User: The target is the thiamine biosynthesis protein ThiS from a Dependentiae bacterium: MGKINVKFGQLTKPLQSVRIKEGTVLESFCKSQGLEYGSSIRVNGQTAGRRQMLRPNDIITSIDDVDGG

The starting design is a 91-residue minibinder: MFTLRLREANVDRTAETNVRVAAATYEVRADDKKFKVYVLAIKNDGKIELYFKTDEFKDKSSRNFREIRRWIERQIREKALDELLRLIELQ

Here is the predicted structure of the unmutated complex.
Amino acid sequence: MGKINVKFGQLTKPLQSVRIKEGTVLESFCKSQGLEYGSSIRVNGQTAGRRQMLRPNDIITSIDDVDGG
Amino acid sequence: MFTLRLREANVDRTAETNVRVAAATYEVRADDKKFKVYVLAIKNDGKIELYFKTDEFKDKSSRNFREIRRWIERQIREKALDELLRLIELQ
């Protein structure tokens, strides 16, 4: 079968459910969303490695270009 | 006169960790201006992080924006956080 859903949050958009291939690593996911992997990317609220494999229902957030917090 | 009103919120959590996320859009009315503020709240094992960004203001280094930003941050911490955490609990 080979597809899973993850959740993706960006400051200017509502949370999205994104269908991706099993085995997708974080950097590949970021590229698919038009982003570069970097320190602003979190998986399940924590910093994560470029090659961390995403699991079903992982929550990926991009916290970039903020005005405060 | 300044008001902050919730317009949209999406909340989610993982089954495998104690992580909760809320992404929300608020509307701010400040005198004759109206604009959106996007808020991301992340709760992870009791730690809470809040981030926000506005979709308005050409010059975010101006004194006017800095004053509005300070008010927004205060309102988010005092009102929006509790509102979003409550929505997260209803999930």

Where do they meet?

Model: The binder's strands lie against a largely nonpolar patch that includes the target's Leu11, Leu15, Ile59 and Ile63, with the charged Lys7 and Arg42 around it. The binder's fourth strand pairs with the target's C-terminal tail, which runs through Asp65 and Asp67 to Gly69.

All structures and outcomes here come from computation, and no affinity is measured. Each variant changes binder residues in the template, meaning the best design so far, and is judged against it.

User: Before I put Val19→Ala + Lys53→Asp on the order sheet, does it hurt binding?

Model: Yes, predicted binding suffers badly. In the template, loop residue Val19 rests on the target's Asn44, and Lys53 in strand 4 forms a salt bridge with the target's Asp65. An aspartate could repel that acidic tail, but the variant cannot be placed reliably on the target, so its contacts are unknown.

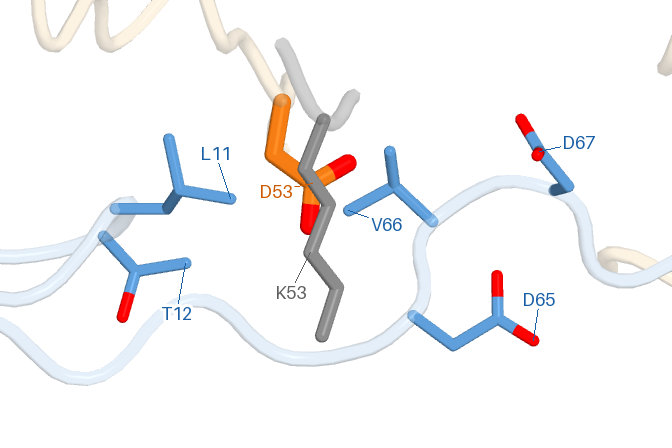
Lys53→Asp near the target's Asp65 and Asp67, with the old side chain gray, the new one orange and target residues blue. Throughout, dashed lines are the polar contacts of just the one model drawn; the discussion ignores those that don't recur across predictions.

User: Consider Asp12→Ala + Arg77→Tyr. Does it raise, lower or preserve binding?

Model: It raises predicted binding. Ala12 in strand 1 gives up a salt bridge to the target's Lys7, but still touches that residue and now meets Ile59 too. Tyr77 in the helix only grazes the target's Gly69, whose backbone the arginine hydrogen-bonds. A small nonpolar group may suit Ile59 better than an acid, though neither change is isolated. Both enter the template.

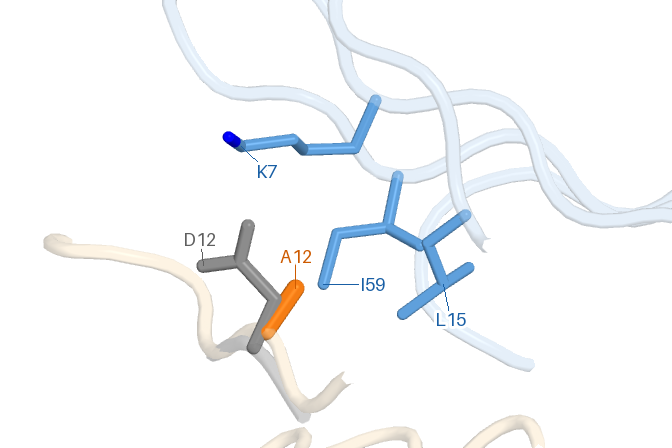
Asp12→Ala beside the target's Lys7, Leu15 and Ile59.

User: Compare Leu40→Met + Tyr51→Phe with the template. Which binds more tightly?

Model: The variant, by prediction. Met40 in strand 3 keeps leucine's contacts with the target's Leu11, Thr61 and Ile63 and extends to Gly9 and Gln10. Phe51 in strand 4 stays on the target's Ile63 and Val66 but leaves Leu11. Methionine's flexible reach and the loss of a hydroxyl could each suit this greasy surface. Both changes are kept.

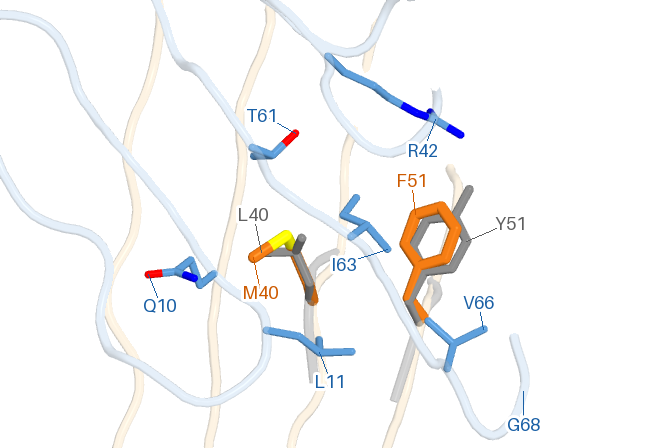
Leu40→Met and Tyr51→Phe among the target's Leu11, Thr61, Ile63 and Val66.

User: Explain what Val21→Ile + Met40→Leu + Arg69→Met does to binding.

Model: It is predicted to impair it. Leu40 retreats from the target's Gly9, Gln10 and Leu11, and Ile21 in strand 2 holds the target's Ile59 but loses Leu15. Met69 in the helix lies against the target's Asp67, as arginine does, but without the opposite charge. Thinner packing is a plausible cause, and the template stands.

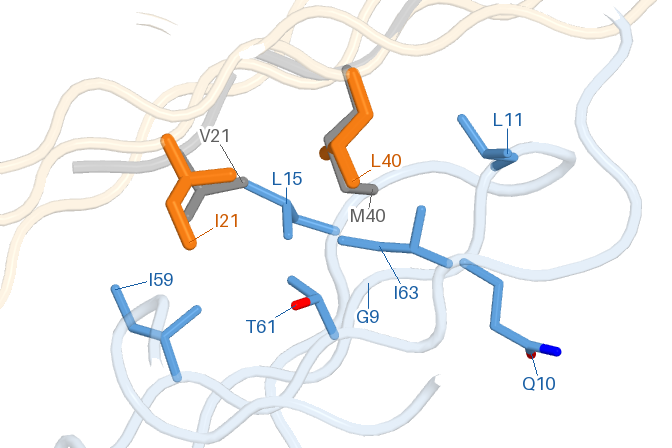
Met40→Leu and Val21→Ile near the target's Leu11, Leu15, Ile59 and Thr61.

User: Would ordering Glu49→Arg + Arg69→Tyr cost me any binding?

Model: Yes, predicted binding drops. Glu49 in strand 4 forms a salt bridge with the target's Arg42, and the change puts two positive charges together there. Tyr69 also loses the arginine's contact with the target's Asp67, as does the binder's Phe65. Either site could contribute.

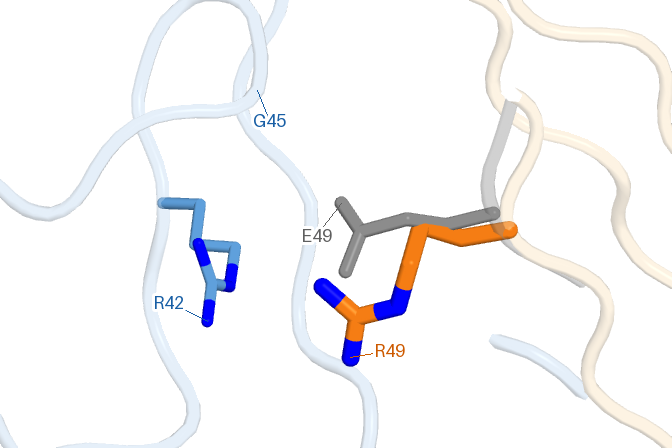
Glu49→Arg beside the target's Arg42 and Gly45.

User: Take Glu49→Pro + Phe52→Tyr + Glu73→Lys. Does binding rise, fall or hold?

Model: It falls in the prediction. Proline cannot pair with the target's Arg42 and generally fits strands poorly. Tyr52 retains the backbone hydrogen bonds to the target's Asp67 and Gly68 but slips off Gly69, and Lys73 in the helix loses a faint contact with that same glycine. The binder's Lys60 also loses its salt bridge to the target's Asp67.

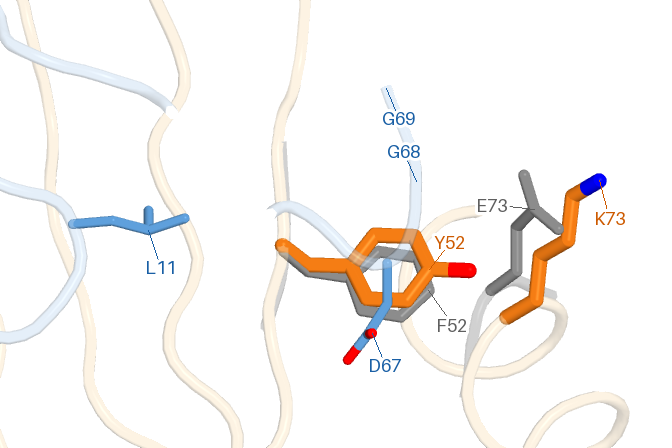
Phe52→Tyr and Glu73→Lys near the target's Asp67, Gly68 and Gly69.

User: Which binds more tightly, Tyr38→Phe or the template?

Model: Neither; the predictions look equivalent. Both rings sit in strand 3 against the target's Leu11 and Thr12, so the hydroxyl seems dispensable. The template keeps tyrosine.

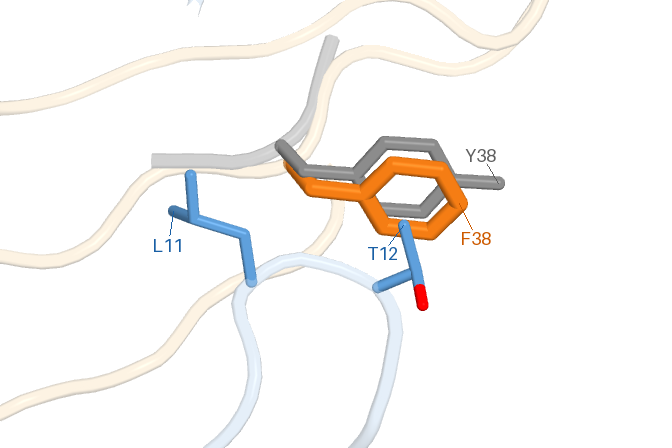
Tyr38→Phe against the target's Leu11 and Thr12.

User: What does Asn10→Trp + Lys53→Ala do to binding?

Model: It weakens predicted binding. Asn10 in strand 1 hydrogen-bonds to the backbone of the target's Leu15. Tryptophan bonds to the target's Lys13 backbone instead and reaches Gly9, but the binder's Ala12 and Val21 lose contacts, perhaps displaced by the bulky ring. Ala53 also forfeits the salt bridge to the target's Asp65.

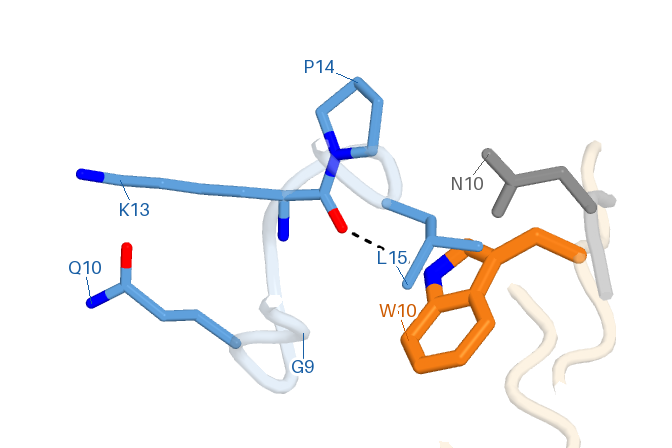
Asn10→Trp near the target's Gly9, Lys13, Pro14 and Leu15.

User: Before I order Tyr38→Leu + Lys53→Arg, does it hurt binding?

Model: Yes, binding is expected to suffer. Leu38 still touches the target's Leu11 and Thr12, but the binder's Met40 loses Leu11. Arg53 lies against the target's Asp65 without forming lysine's salt bridge. Shape may matter as well as chemical class, though the two changes cannot be separated.

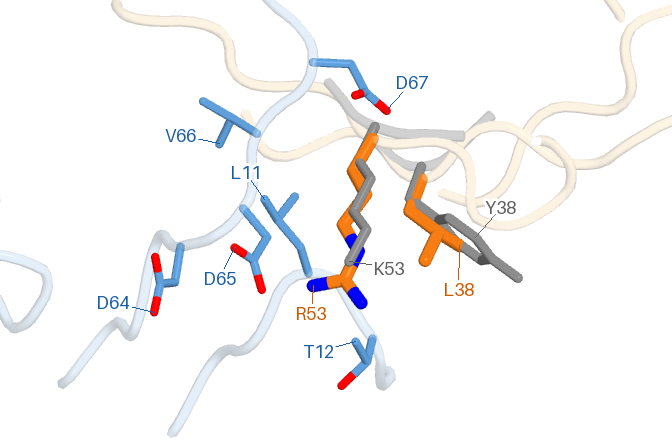
Lys53→Arg and Tyr38→Leu near the target's Leu11, Thr12 and Asp65.

User: Consider Thr17→Gly. Does it raise, lower or preserve binding?

Model: It raises predicted binding. This loop threonine only brushes the target's Asn44, and glycine makes no lasting contact, so contacts do not explain the gain. Glycine might let the loop turn more easily. It joins the template.

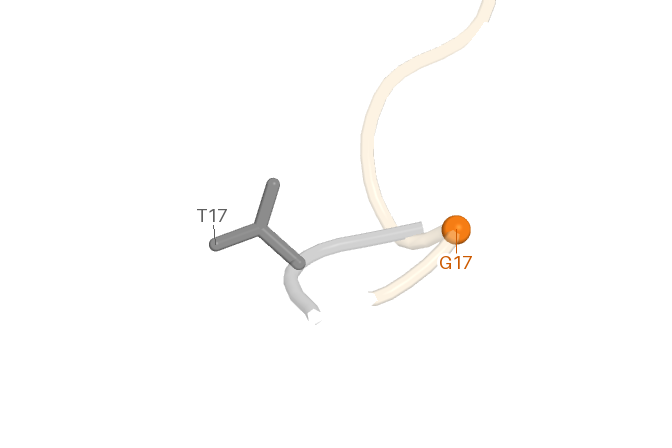
Thr17→Gly, with the old binder laid onto the new pose and no target residue close enough to draw.

User: Compare Glu16→Phe with the template. Which binds more tightly?

Model: They are predicted to bind about equally. Glu16, in the same loop, forms a salt bridge with the target's Arg55, while phenylalanine finds no steady partner. That charge pair seems to add little, and the template is unchanged.

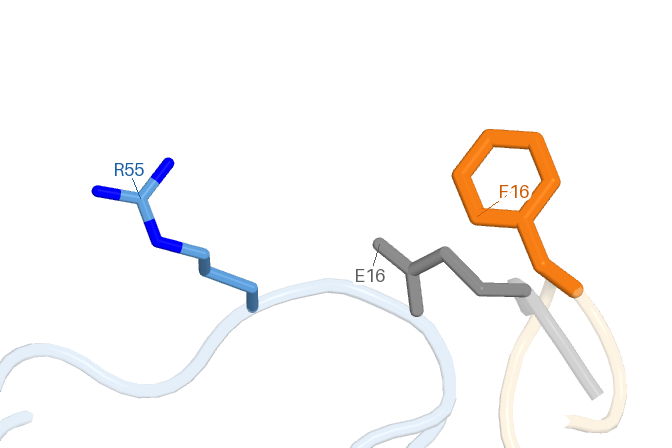
Glu16→Phe near the target's Arg55.

User: Explain what Glu49→Tyr does to binding.

Model: It impairs predicted binding severely. The salt bridge to the target's Arg42 disappears, and tyrosine merely skims the target's Gly45. A new hydrogen bond from the binder's Asn44 to the backbone of the target's Asn44 does not compensate. This lone change suggests that the acid matters, consistent with the arginine and proline variants.

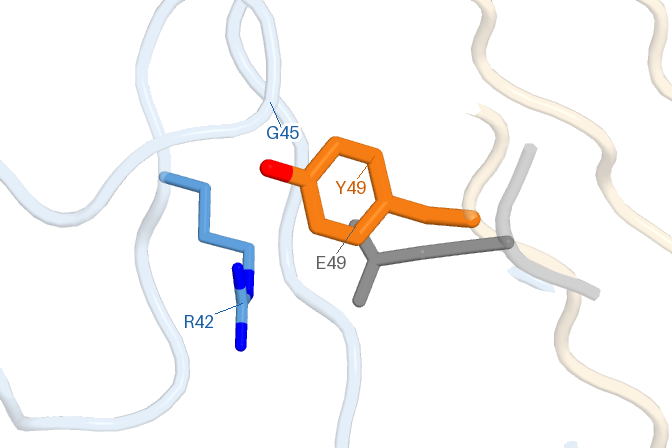
Glu49→Tyr beside the target's Arg42 and Gly45.

User: If Val19→Lys + Glu49→Ala goes on the order sheet, does binding suffer?

Model: Yes, heavily, according to the prediction. Lysine replaces the compact valine on the target's Asn44, and alanine removes the partner of the target's Arg42. No dependable bound arrangement emerges, so there are no new contacts to interpret. Losing the acid could be enough, which leaves position 19's role uncertain.

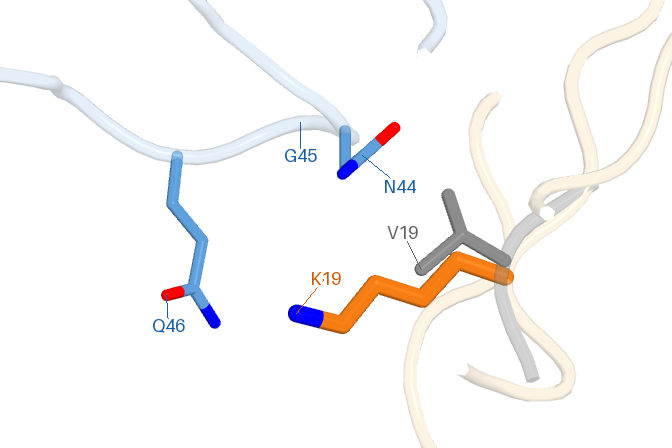
Val19→Lys near the target's Asn44, Gly45 and Gln46.

User: Take Tyr77→Lys. Does binding rise, fall or hold?

Model: Predicted binding holds. Either side chain only grazes the target's Gly69, so this helix position appears tolerant. Tyrosine stays.

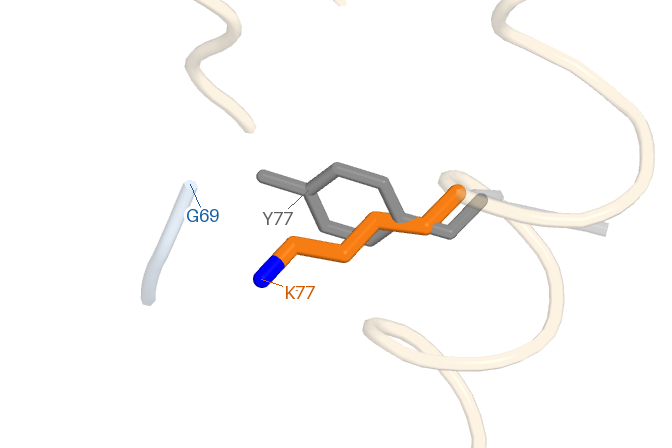
Tyr77→Lys near the target's Gly69.

User: Which binds more tightly, Asn10→Met + Asn44→Tyr or the template?

Model: The template, by prediction. Met10 still lies on the target's Pro14 and Leu15 but cannot reproduce asparagine's hydrogen bond to the Leu15 backbone. Tyr44 in strand 3 turns a faint contact with the target's Gln46 into a fuller one, while the binder's Met40 loses the target's Leu11. The missing hydrogen bond is one possible cause.

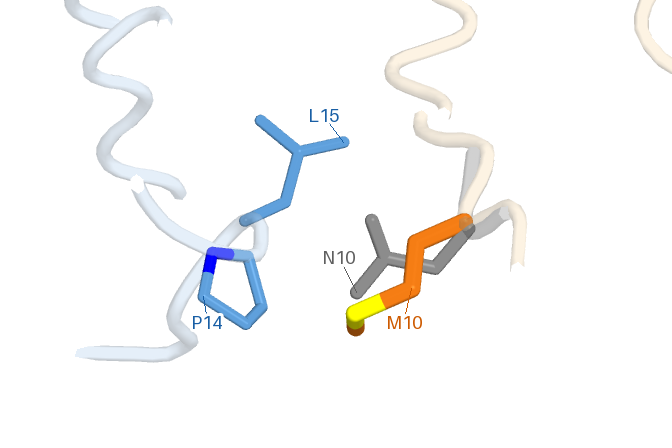
Asn10→Met beside the target's Pro14 and Leu15.

User: Explain what Lys53→Glu + Glu73→Gln + Tyr77→His does to binding.

Model: It sharply reduces predicted binding. Glu53 loses the target's Asp65 and hardly reaches Leu11. The binder's Phe52 loses its backbone bond to the target's Asp67, and Met40 comes off the target's Leu11 and Thr61. Positions 73 and 77 have little contact before or after, so I suspect repulsion between Glu53 and the acidic tail, though that change is not isolated.

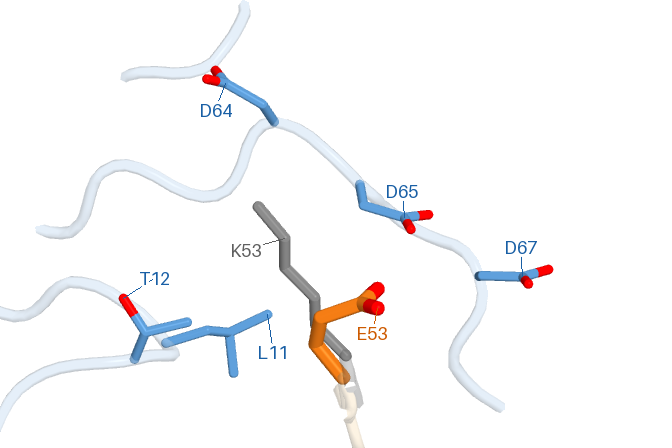
Lys53→Glu near the target's Leu11, Asp65 and Asp67.

User: Before I order Glu16→Trp, does it hurt binding?

Model: No, it is predicted to be essentially neutral. Like phenylalanine, tryptophan drops the salt bridge to the target's Arg55 and gains no stable contact. The template keeps glutamate.

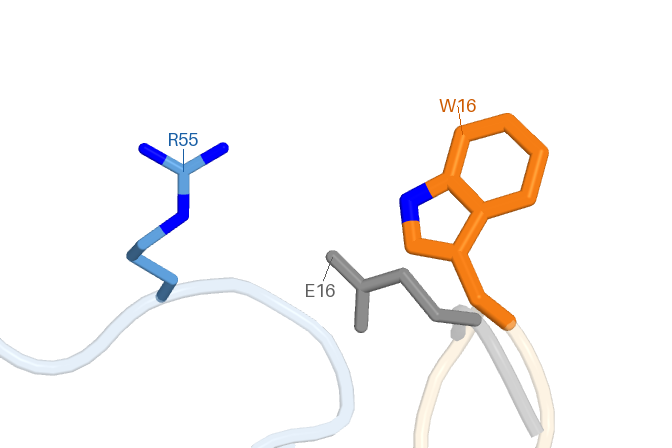
Glu16→Trp near the target's Arg55.

User: Consider Asn10→Val + Thr14→Leu + Val39→Leu. Does it raise, lower or preserve binding?

Model: It lowers predicted binding greatly. Val10 touches the target's Leu15 but loses both the backbone hydrogen bond and Pro14. Loop residue Leu14 stays on the target's Asn44 while trading Ile59 for Asn57, and Leu39 in strand 3 loses a marginal contact with the target's Leu11. The losses at 10 and 14 look the likelier causes.

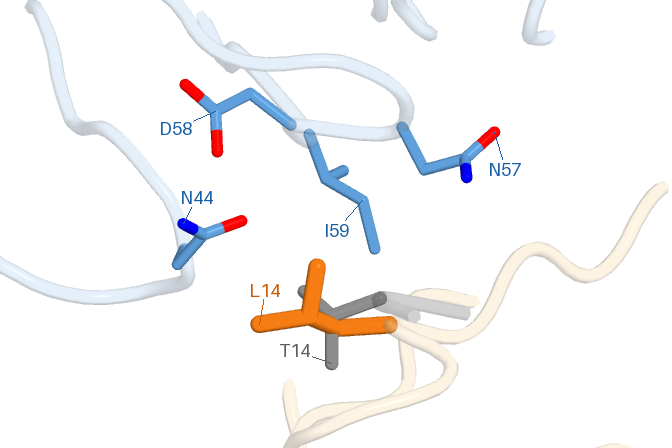
Thr14→Leu among the target's Asn44, Asn57 and Ile59.

User: Compare Arg13→Val + Asn44→Ala + Leu50→Val with the template. Which binds more tightly?

Model: The variant is predicted to. Position 13 in strand 1 still only brushes the target's Asn57 and Ile59, and position 50 in strand 4 does likewise with Gly68 and Gly69. Ala44 loses faint contacts with the target's Asn44 and Gln46. These contacts do not account for the gain, although valine favors strands and might steady the sheet. All three changes are kept.

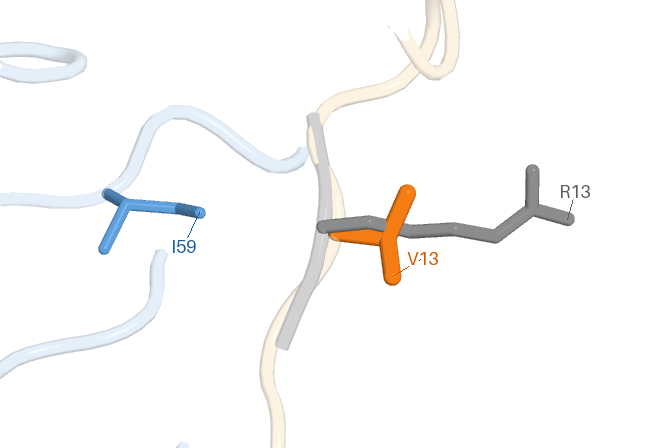
Arg13→Val near the target's Ile59.

User: Which design is best overall?

Model: That latest template, which is predicted to bind far better than the start, with a confidently modelled interface. It carries Asp12→Ala + Arg13→Val + Thr17→Gly + Leu40→Met + Asn44→Ala + Leu50→Val + Tyr51→Phe + Arg77→Tyr.

Its sequence is: MFTLRLREANVAVTAEGNVRVAAATYEVRADDKKFKVYVMAIKADGKIEVFFKTDEFKDKSSRNFREIRRWIERQIYEKALDELLRLIELQ

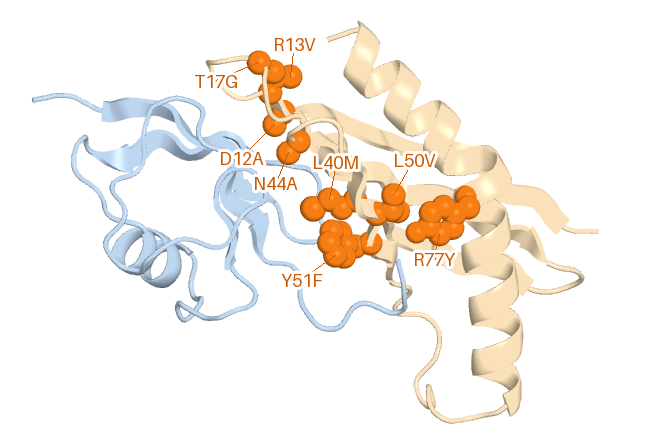
The final complex, with the target pale blue, the binder pale orange and side chains that differ from the start as orange spheres.

User: What does this target want from a binder?

Model: The predictions favor nonpolar packing held in place by a few polar contacts. The binder's Met40, Phe51 and an aromatic ring at 38 cover the patch around the target's Leu11 and Ile63, while the small Ala12, Val21 and Ala23 fit the surface formed by the target's Leu15 and Ile59. The binder's Phe52 pairs through its backbone with the target's Asp67 and Gly68, and its Thr54, Lys60, Phe65 and Arg69 gather around that aspartate.

The clearest side-chain preference is for the acidic Glu49 opposite the target's Arg42. The predictions also favor the binder's Asn10, which hydrogen-bonds to the target's Leu15 backbone, and its Lys53, although both are only replaced alongside other changes and Lys53 no longer bridges to the target's Asp65 in the final model. Glycine is favored at binder position 17, while 16 and 77 are tolerant.

They argue against removing the acid at 49, placing an acid at 53 beside the target's acidic tail, and trading Asn10 for a hydrophobic side chain.